Minibinder design against a DUF2461 domain-containing protein

Target, a DUF2461 domain-containing protein from Sphingobacteriaceae: MIASSTLTFLKSVAENNNREWFQDHKSEYTAARENVLDFTGKVIKGLARFDPSIPSDLPAKDCVMRIYRDIRFSKDKSPLKTNFGIAISSAGKNFKGPGYYVHIKPGECFIAGGSWFPPADELKSIRQEIDYNAEDWHRVIDDPEFVSLFGRPDTEGKLRTAPKGYTPDHPEIEFLKLKSFTMLRKVSERDLTSDESVEYVTGMFEKLYPFMLFLRNAIS

Starting minibinder, 89 residues: SKAERLAELLKELGDNEIVKLLASSINYADGEDEIIEAEVTEDGAVLTEEQAEQVLKAVENADKMEPFMDFHATDEQKETVYDLLKEVL

In silico complex, binder last:
Amino acid sequence: MIASSTLTFLKSVAENNNREWFQDHKSEYTAARENVLDFTGKVIKGLARFDPSIPSDLPAKDCVMRIYRDIRFSKDKSPLKTNFGIAISSAGKNFKGPGYYVHIKPGECFIAGGSWFPPADELKSIRQEIDYNAEDWHRVIDDPEFVSLFGRPDTEGKLRTAPKGYTPDHPEIEFLKLKSFTMLRKVSERDLTSDESVEYVTGMFEKLYPFMLFLRNAIS
Amino acid sequence: SKAERLAELLKELGDNEIVKLLASSINYADGEDEIIEAEVTEDGAVLTEEQAEQVLKAVENADKMEPFMDFHATDEQKETVYDLLKEVL
């Protein structure tokens, strides 16, 4: 489970986002990071039970995103993220293709999965799969339980007009206009700090798996 | 120009995955209605001067660029990209 102290640490980072404060509180960061790594290892094992693309021995350190921001070209010079991110795919956070994600941020926790702004060739493949296999697509995204848990695909960065190769009157046009194919579920801090948190998160990801599989088959 | 220099450095680098990564960053950072693809030539993937200019504009919106690179790039790829940008800018 995520410890309450991990969330308290993130609140403190948000209030004291500078290198001096962080160095003075490095032991709290180390404890929070170790808590996130332990949680991640358990989620990986849960994922491996239903998703054969996830090795049960995938190192948790390869899935936990760094707390440092790269500010070399940023206007915002805050050196630290105010969240922990967990990105799990077959080879950790940098694997190409759909992945599972846990966002740990006070008041803004969520779980997600899919292909977040994939490369153009993957995007083309996903569009072709939706075009050619619309019935299979709708069997996944229109399932009443799926909709109750995850709502509709996220629309961040959606095209204003039909993508090249598709007409504006295409039956699936509103999905073909997506640049990203992700499902997101807001969760409470309690959902992540509970003794049942690992079972909750992996259970939600298991319900998400038909969507992940559709995307994976599209880009394969 | 800076865009010409970036395009030349990318061609000289010869790393198709870096070029594809930068093309994808434009699609994330840009609100335009076009999907940018890196051109694949017999010498590998390249960016046009116009696409390199779009990368430089995306850097001006670095609050968007940083999350994209953090999520999609390996540490090695990130360092390569930022070294190229430092040389051009």
């Amino acid at each position: 489970m995520i410890a309450s102290s991990t969330l308290t640490f993130l609140k403190s980072v948000a209030e004291n986002n500078n290198r001096e404060w962080f160095q003075d509180h490095k032991s709290e960061y180390t404890a929070a990071r170790e808590n996130v790594l332990d949680f991640t290892g358990k989620v990986i094992k849960g994922l491996a039970r239903f998703d054969p693309s996830i090795p049960s021995d995938l190192p948790a350190k390869d899935c936990v995103m760094r707390i440092y921001r790269d500010i070399r070209f940023s206007k915002d010079k805050s050196p630290l993220k105010t969240n922990f991110g967990i990105a799990i795919s077959s080879a950790g956070k940098n694997f190409k293709g759909p992945g599972y994600y846990v966002h740990i941020k006070p008041g803004e926790c969520f779980i997600a999965g899919g292909s977040w702004f994939p490369p153009a060739d993957e995007l083309k493949s996903i569009r072709q799969e939706i075009d050619y296999n619309a019935e299979d697509w709708h069997r996944v995204i229109d399932d009443p339980e799926f909709v109750s848990l995850f709502g509709r695909p996220d629309t961040e960065g959606k095209l204003r007009t039909a993508p090249k190769g598709y007409t504006p009157d295409h039956p699936e046009i509103e999905f073909l206009k997506l640049k990203s194919f992700t499902m997101l579920r807001k969760v409470s801090e309690r959902d992540l700090t509970s003794d049942e948190s690992v079972e909750y998160v992996t259970g939600m990801f298991e319900k998400l798996y038909p969507f992940m599989l559709f995307l994976r088959n599209a880009i394969s | 120009s800076k865009a010409e220099r970036l395009a030349e450095l990318l061609k000289e680098l010869g790393d198709n995955e870096i070029v594809k990564l930068l093309a994808s960053s434009i699609n994330y950072a840009d609100g335009e209605d076009e999907i940018i693809e890196a051109e694949v030539t017999e010498d590998g993937a390249v960016l046009t001067e116009e696409q390199a200019e779009q990368v430089l504009k995306a850097v001006e919106n670095a609050d968007k660029m940083e999350p994209f690179m953090d999520f999609h790039a390996t540490d090695e790829q990130k360092e390569t990209v930022y070294d190229l940008l430092k040389e051009v800018l």

The site consists mostly of target loops. Target W116 and F117 form an aromatic patch met by binder Y28, F71 and H72. A charged target loop carrying D70, R72 and F73 lies against binder helix 5, while the binder loop around I35 reaches target A120, L123, L159 and K179.

All structures and binding changes here come from a computational model that evaluates predicted interfaces, and none is measured. Each candidate is built on, and compared with, the best design so far, called the template.

The first candidate is I36->L, at a binder loop position that only grazes target A120. Predicted binding is about the same, and the template stays. Leucine settles against A120 and binder E34 forms a salt bridge with target R127, but binder I35 leaves target L123, L159 and K179. The loop seems to trade one set of contacts for another.

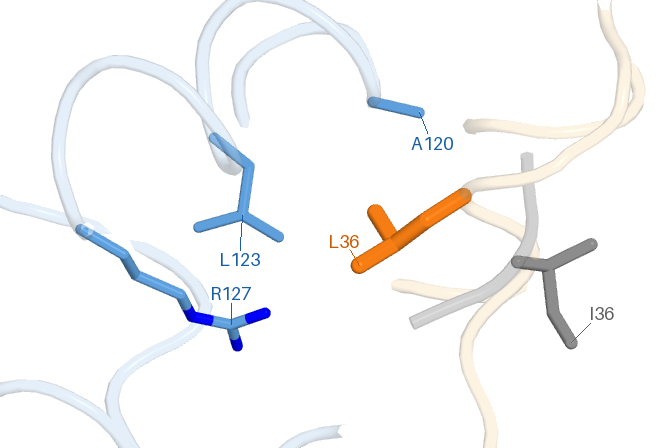
I36->L near target A120, L123 and R127, with the old binder laid onto the new pose, the old side chain gray, the new one orange and target residues blue. These views use one predicted model apiece and draw its polar contacts as dashes; the text counts only contacts that most of the models share.

In H72->Y/K86->F, the original histidine in helix 4 rests on target W116 and hydrogen-bonds to the backbone of W116 and F117, while the lysine in helix 5 skims target F73. The pair is computed to be neutral and is dropped. Tyrosine keeps the W116 contacts but loses the F117 bond, and phenylalanine lies against target R72 and F73. A loss and a gain may cancel.

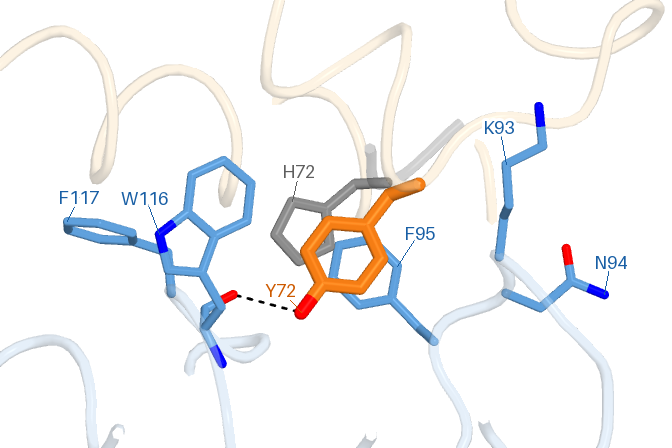
H72->Y beside target N94, W116 and F117.

F71->P replaces a helix 4 ring that sits against target M65 and W116. This candidate is a poorer predicted binder and is discarded. Proline still touches W116 but no longer reaches M65. The lost hydrophobic packing is a likely cause, and proline, which lacks a backbone NH, may also strain the helix.

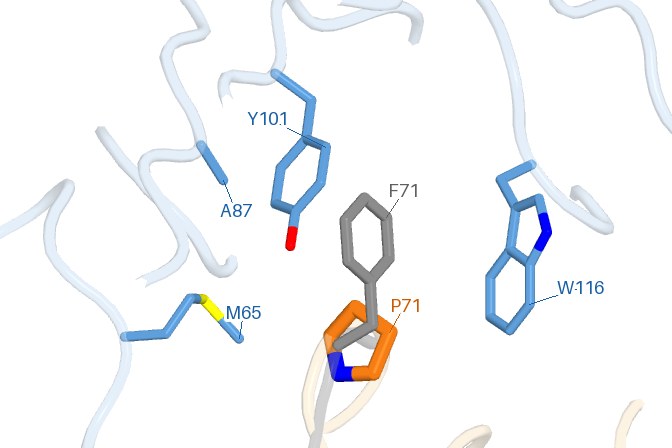
F71->P among target M65, A87, Y101 and W116.

E37->I alters a binder loop glutamate that leans on target A120. Predicted binding hardly moves, so the glutamate stays. Isoleucine finds no lasting partner, while binder E34 and K78 form salt bridges with target R127 and D70, respectively. Binder I35 again loses its packing, which may offset those gains.

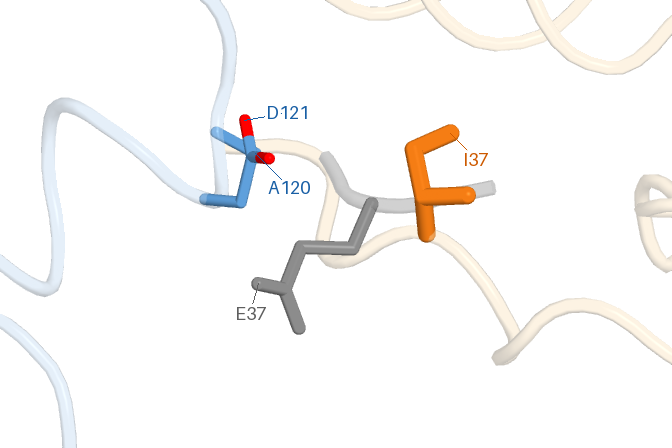
E37->I near target A120 and D121.

Y82->F removes the hydroxyl from a helix 5 tyrosine lying across target D70, R72 and F73. The swap is computed to make little difference and is not kept. Phenylalanine holds only R72, but binder M65 and E66 pick up contacts with target F73, possibly compensating.

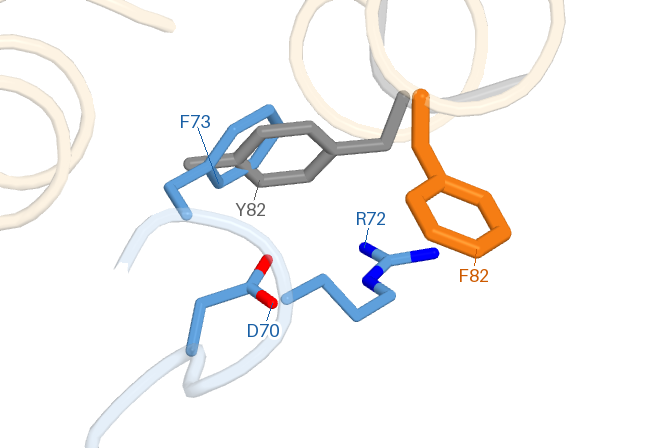
Y82->F against target D70, R72 and F73.

A62->P/K78->R changes a helix 4 alanine with no consistent target contact and a helix 5 lysine that brushes target D70 and R72. The result is a better predicted binder and becomes the template. Proline meets target D76, and arginine forms a salt bridge with target D70, although it also approaches the like-charged target R66. Binder E60 gains a backbone hydrogen bond with target K75, while binder D75 loses its bridge to R66. Proline may steady the start of its helix, and arginine may reach the acidic partner more easily, but neither swap is tested alone.

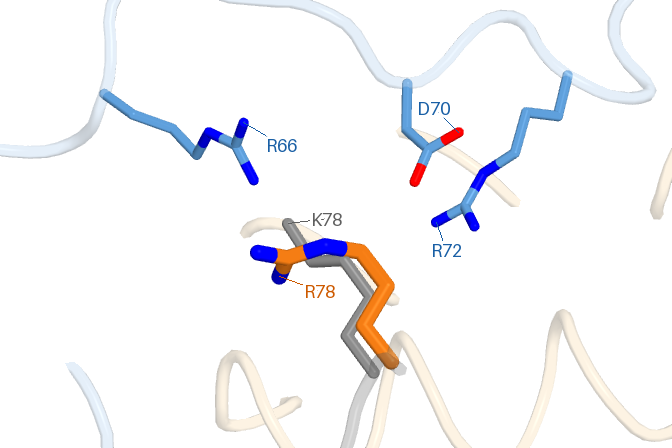
K78->R with target R66, D70 and R72.

In S24->V/E79->Y, the helix 2 serine lies at the fringe of target P118, P119 and A120. The helix 5 glutamate forms a salt bridge with target R72, close to the like-charged target D70. Together the swaps are predicted to diminish binding, and both are dropped. Valine packs against target F117 and P119, but tyrosine scarcely reaches R72, and binder E60 and P62 let go of target K75 and D76. Losing the glutamate's bridge may be the cost, although binder D83 now pairs with R72 and the valine could share the blame.

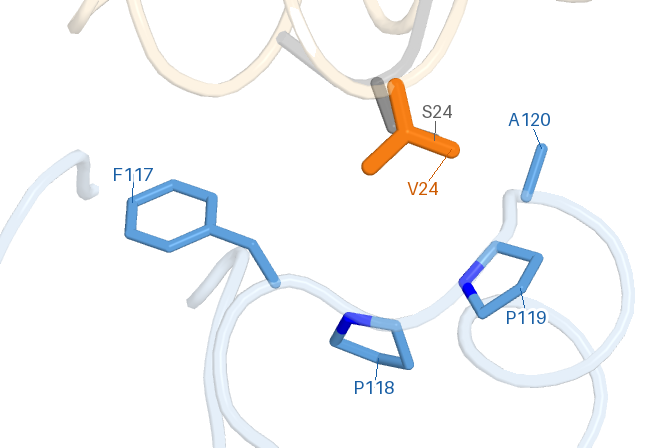
S24->V beside target F117, P118, P119 and A120.

I35->V shortens the binder loop side chain nestled against target L123, L159 and K179. Computed binding is essentially level, and isoleucine is retained. Valine reaches the same residues, suggesting that the extra carbon adds little.

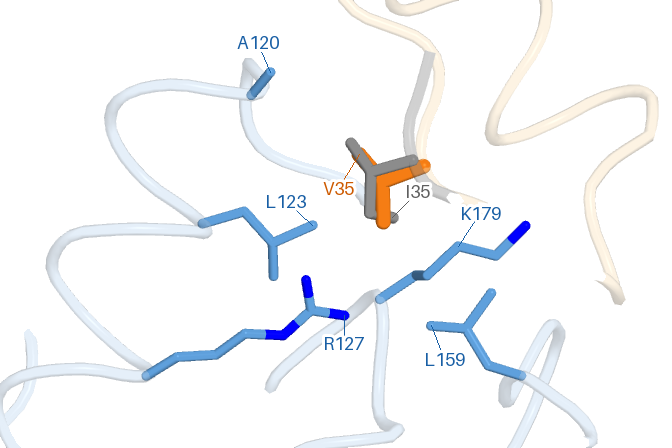
I35->V among target L123, L159 and K179.

K20->E reverses the charge at a helix 2 position with no stable target contact. The prediction is much as before, and the swap is left out. Glutamate comes just within reach of target K96, while binder E17 loses its salt bridge to that lysine. The new charge apparently brings no net attraction.

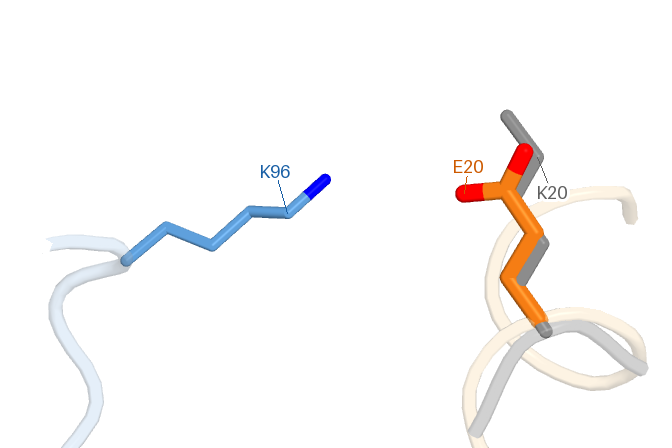
K20->E near target K96.

S24->Q/E39->V changes the serine bordering target P118, P119 and A120, along with a binder loop glutamate that has no regular partner on the target. This is neither a better nor a poorer predicted binder, so the template stands. Glutamine hydrogen-bonds to the backbone of target F117 and lies along P118 and P119, while valine stays unengaged. Binder contacts with target K75 and D76 disappear, perhaps cancelling the gain.

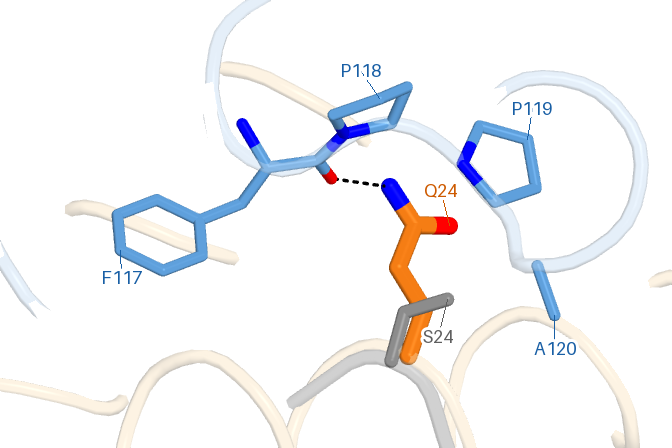
S24->Q beside target F117, P118, P119 and A120.

P67->H replaces a helix 4 proline that makes no persistent contact with the target. The swap is computed to be favorable and joins the template. Histidine packs against target W116. Farther away, binder E32 gains a backbone hydrogen bond to target K179, and binder D33 bonds to target T161 and the backbone of R160. A ring against the tryptophan plausibly helps, and removing a proline may also let the helix sit more naturally.

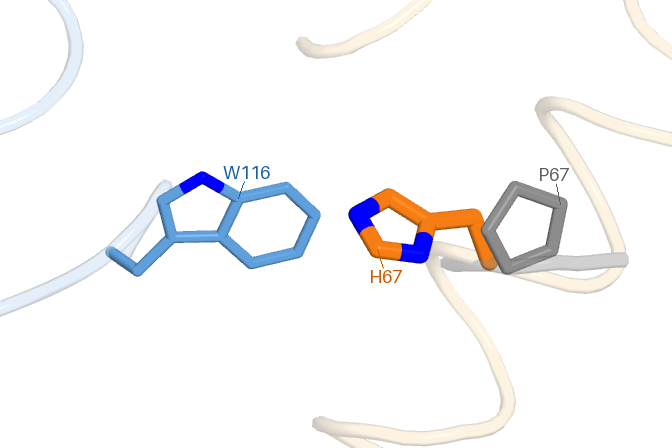
P67->H next to target W116.

D33->L/V59->A removes the loop aspartate bonded to target R160 and T161 and trims a helix 3 valine that now only grazes target F73. Predicted binding holds steady, and neither swap is adopted. Leucine gives up the aspartate's contacts but makes a backbone hydrogen bond to target K179, and alanine has no steady contact. Binder E32 shifts onto R160, so the loop appears able to find equivalent arrangements.

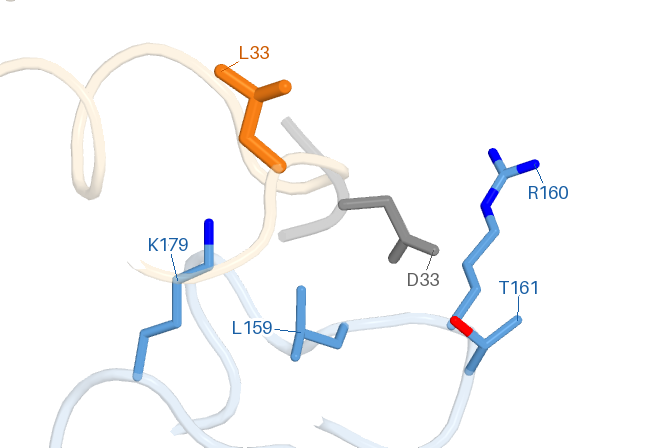
D33->L near target L159, R160, T161 and K179.

I35->V recurs on the current template, where the isoleucine touches target A120, L123 and K179. It is computed to be neutral and is set aside. Valine keeps A120 and L123 but loses K179, a contact that seems to matter little here.

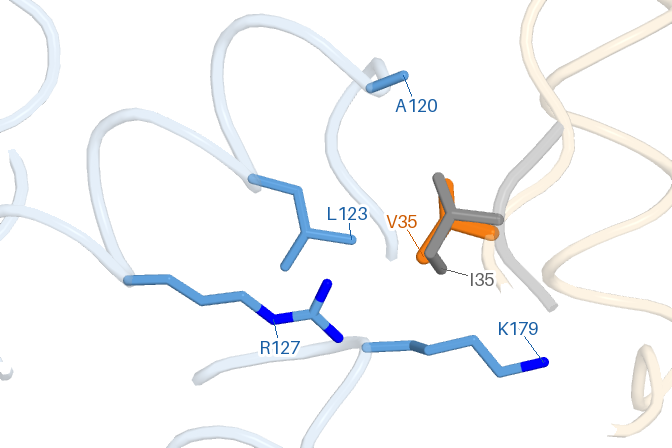
I35->V among target A120, L123, R127 and K179.

F68->V replaces a helix 4 phenylalanine in only glancing contact with target W116 and F117. The swap is computed to be unfavorable, and phenylalanine stays. Valine actually packs against W116, so the local contacts do not explain the result. Binder E32 and D33 lose their holds on target K179 and R160, hinting that the large ring supports the binder's shape or orientation.

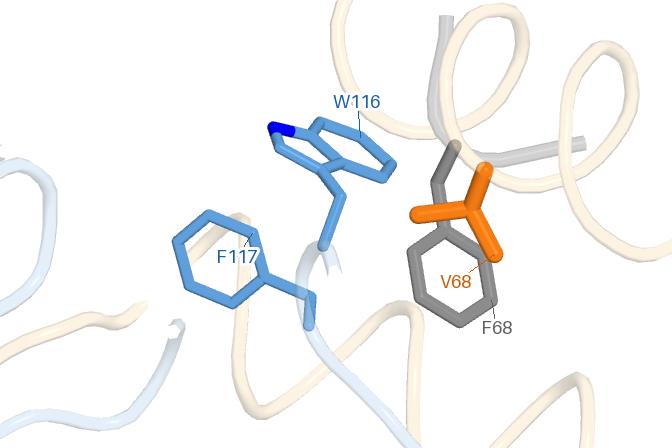
F68->V beside target W116 and F117.

D63->H/H67->S alters helix 4, where the aspartate forms a salt bridge with target R69 and a hydrogen bond with target S74, and the histidine rests on target W116. The combination is predicted to diminish binding and is not carried forward. The new histidine only skirts target R69 and D76, and serine hardly reaches W116, although binder E66 takes up a bridge to R69. The lost charge, the lost ring or both could be responsible.

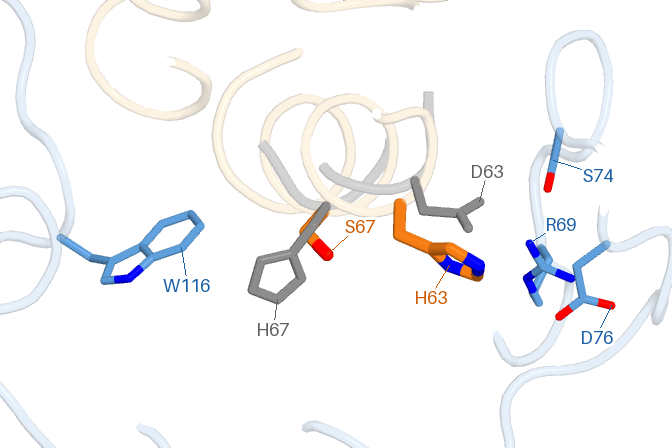
D63->H/H67->S with target R69, S74, D76 and W116.

The best design overall carries A62->P/P67->H/K78->R. It is a far better predicted binder than the starting design, and its interface is modelled with confidence.

Final sequence: SKAERLAELLKELGDNEIVKLLASSINYADGEDEIIEAEVTEDGAVLTEEQAEQVLKAVENPDKMEHFMDFHATDEQRETVYDLLKEVL

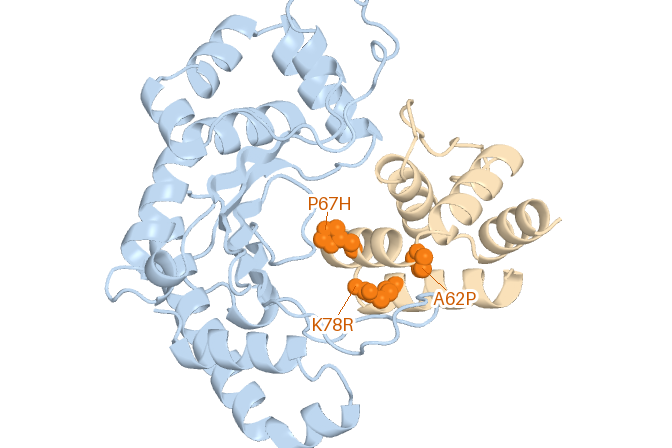
The final complex, with the target pale blue, the binder pale orange and the side chains changed by A62->P/P67->H/K78->R as orange spheres.

The predictions favor a binder that surrounds target W116 with rings. Binder Y28, H67, F71 and H72 all touch it, with F71 extending to target M65 and Y101 and H72 bonding to the target backbone. Histidine at binder position 67 is the only gain traced to a single swap.

Along the target loop from R69 to S74, the favored design combines complementary charge with hydrophobic cover. Binder D63 and E79 pair with target R69 and R72, while binder P62, Y82, L85 and L89 gather around target F73. Binder P62 and R78 are supported only as a pair, and the arginine's salt bridge does not persist in the final model. Elsewhere, binder D70 and E37 supply acidic partners for target K81 and K124. The binder loop from 33 to 37 is tolerant, with either isoleucine or valine serving at position 35 against target L123.

The predictions argue against proline at binder position 71 and against shrinking binder F68 to valine. Less directly, since the evidence comes from paired swaps, they also discourage removing the acids at binder positions 63 and 79. New contacts often bring no predicted gain when others are lost, so a swap is best judged across the whole interface.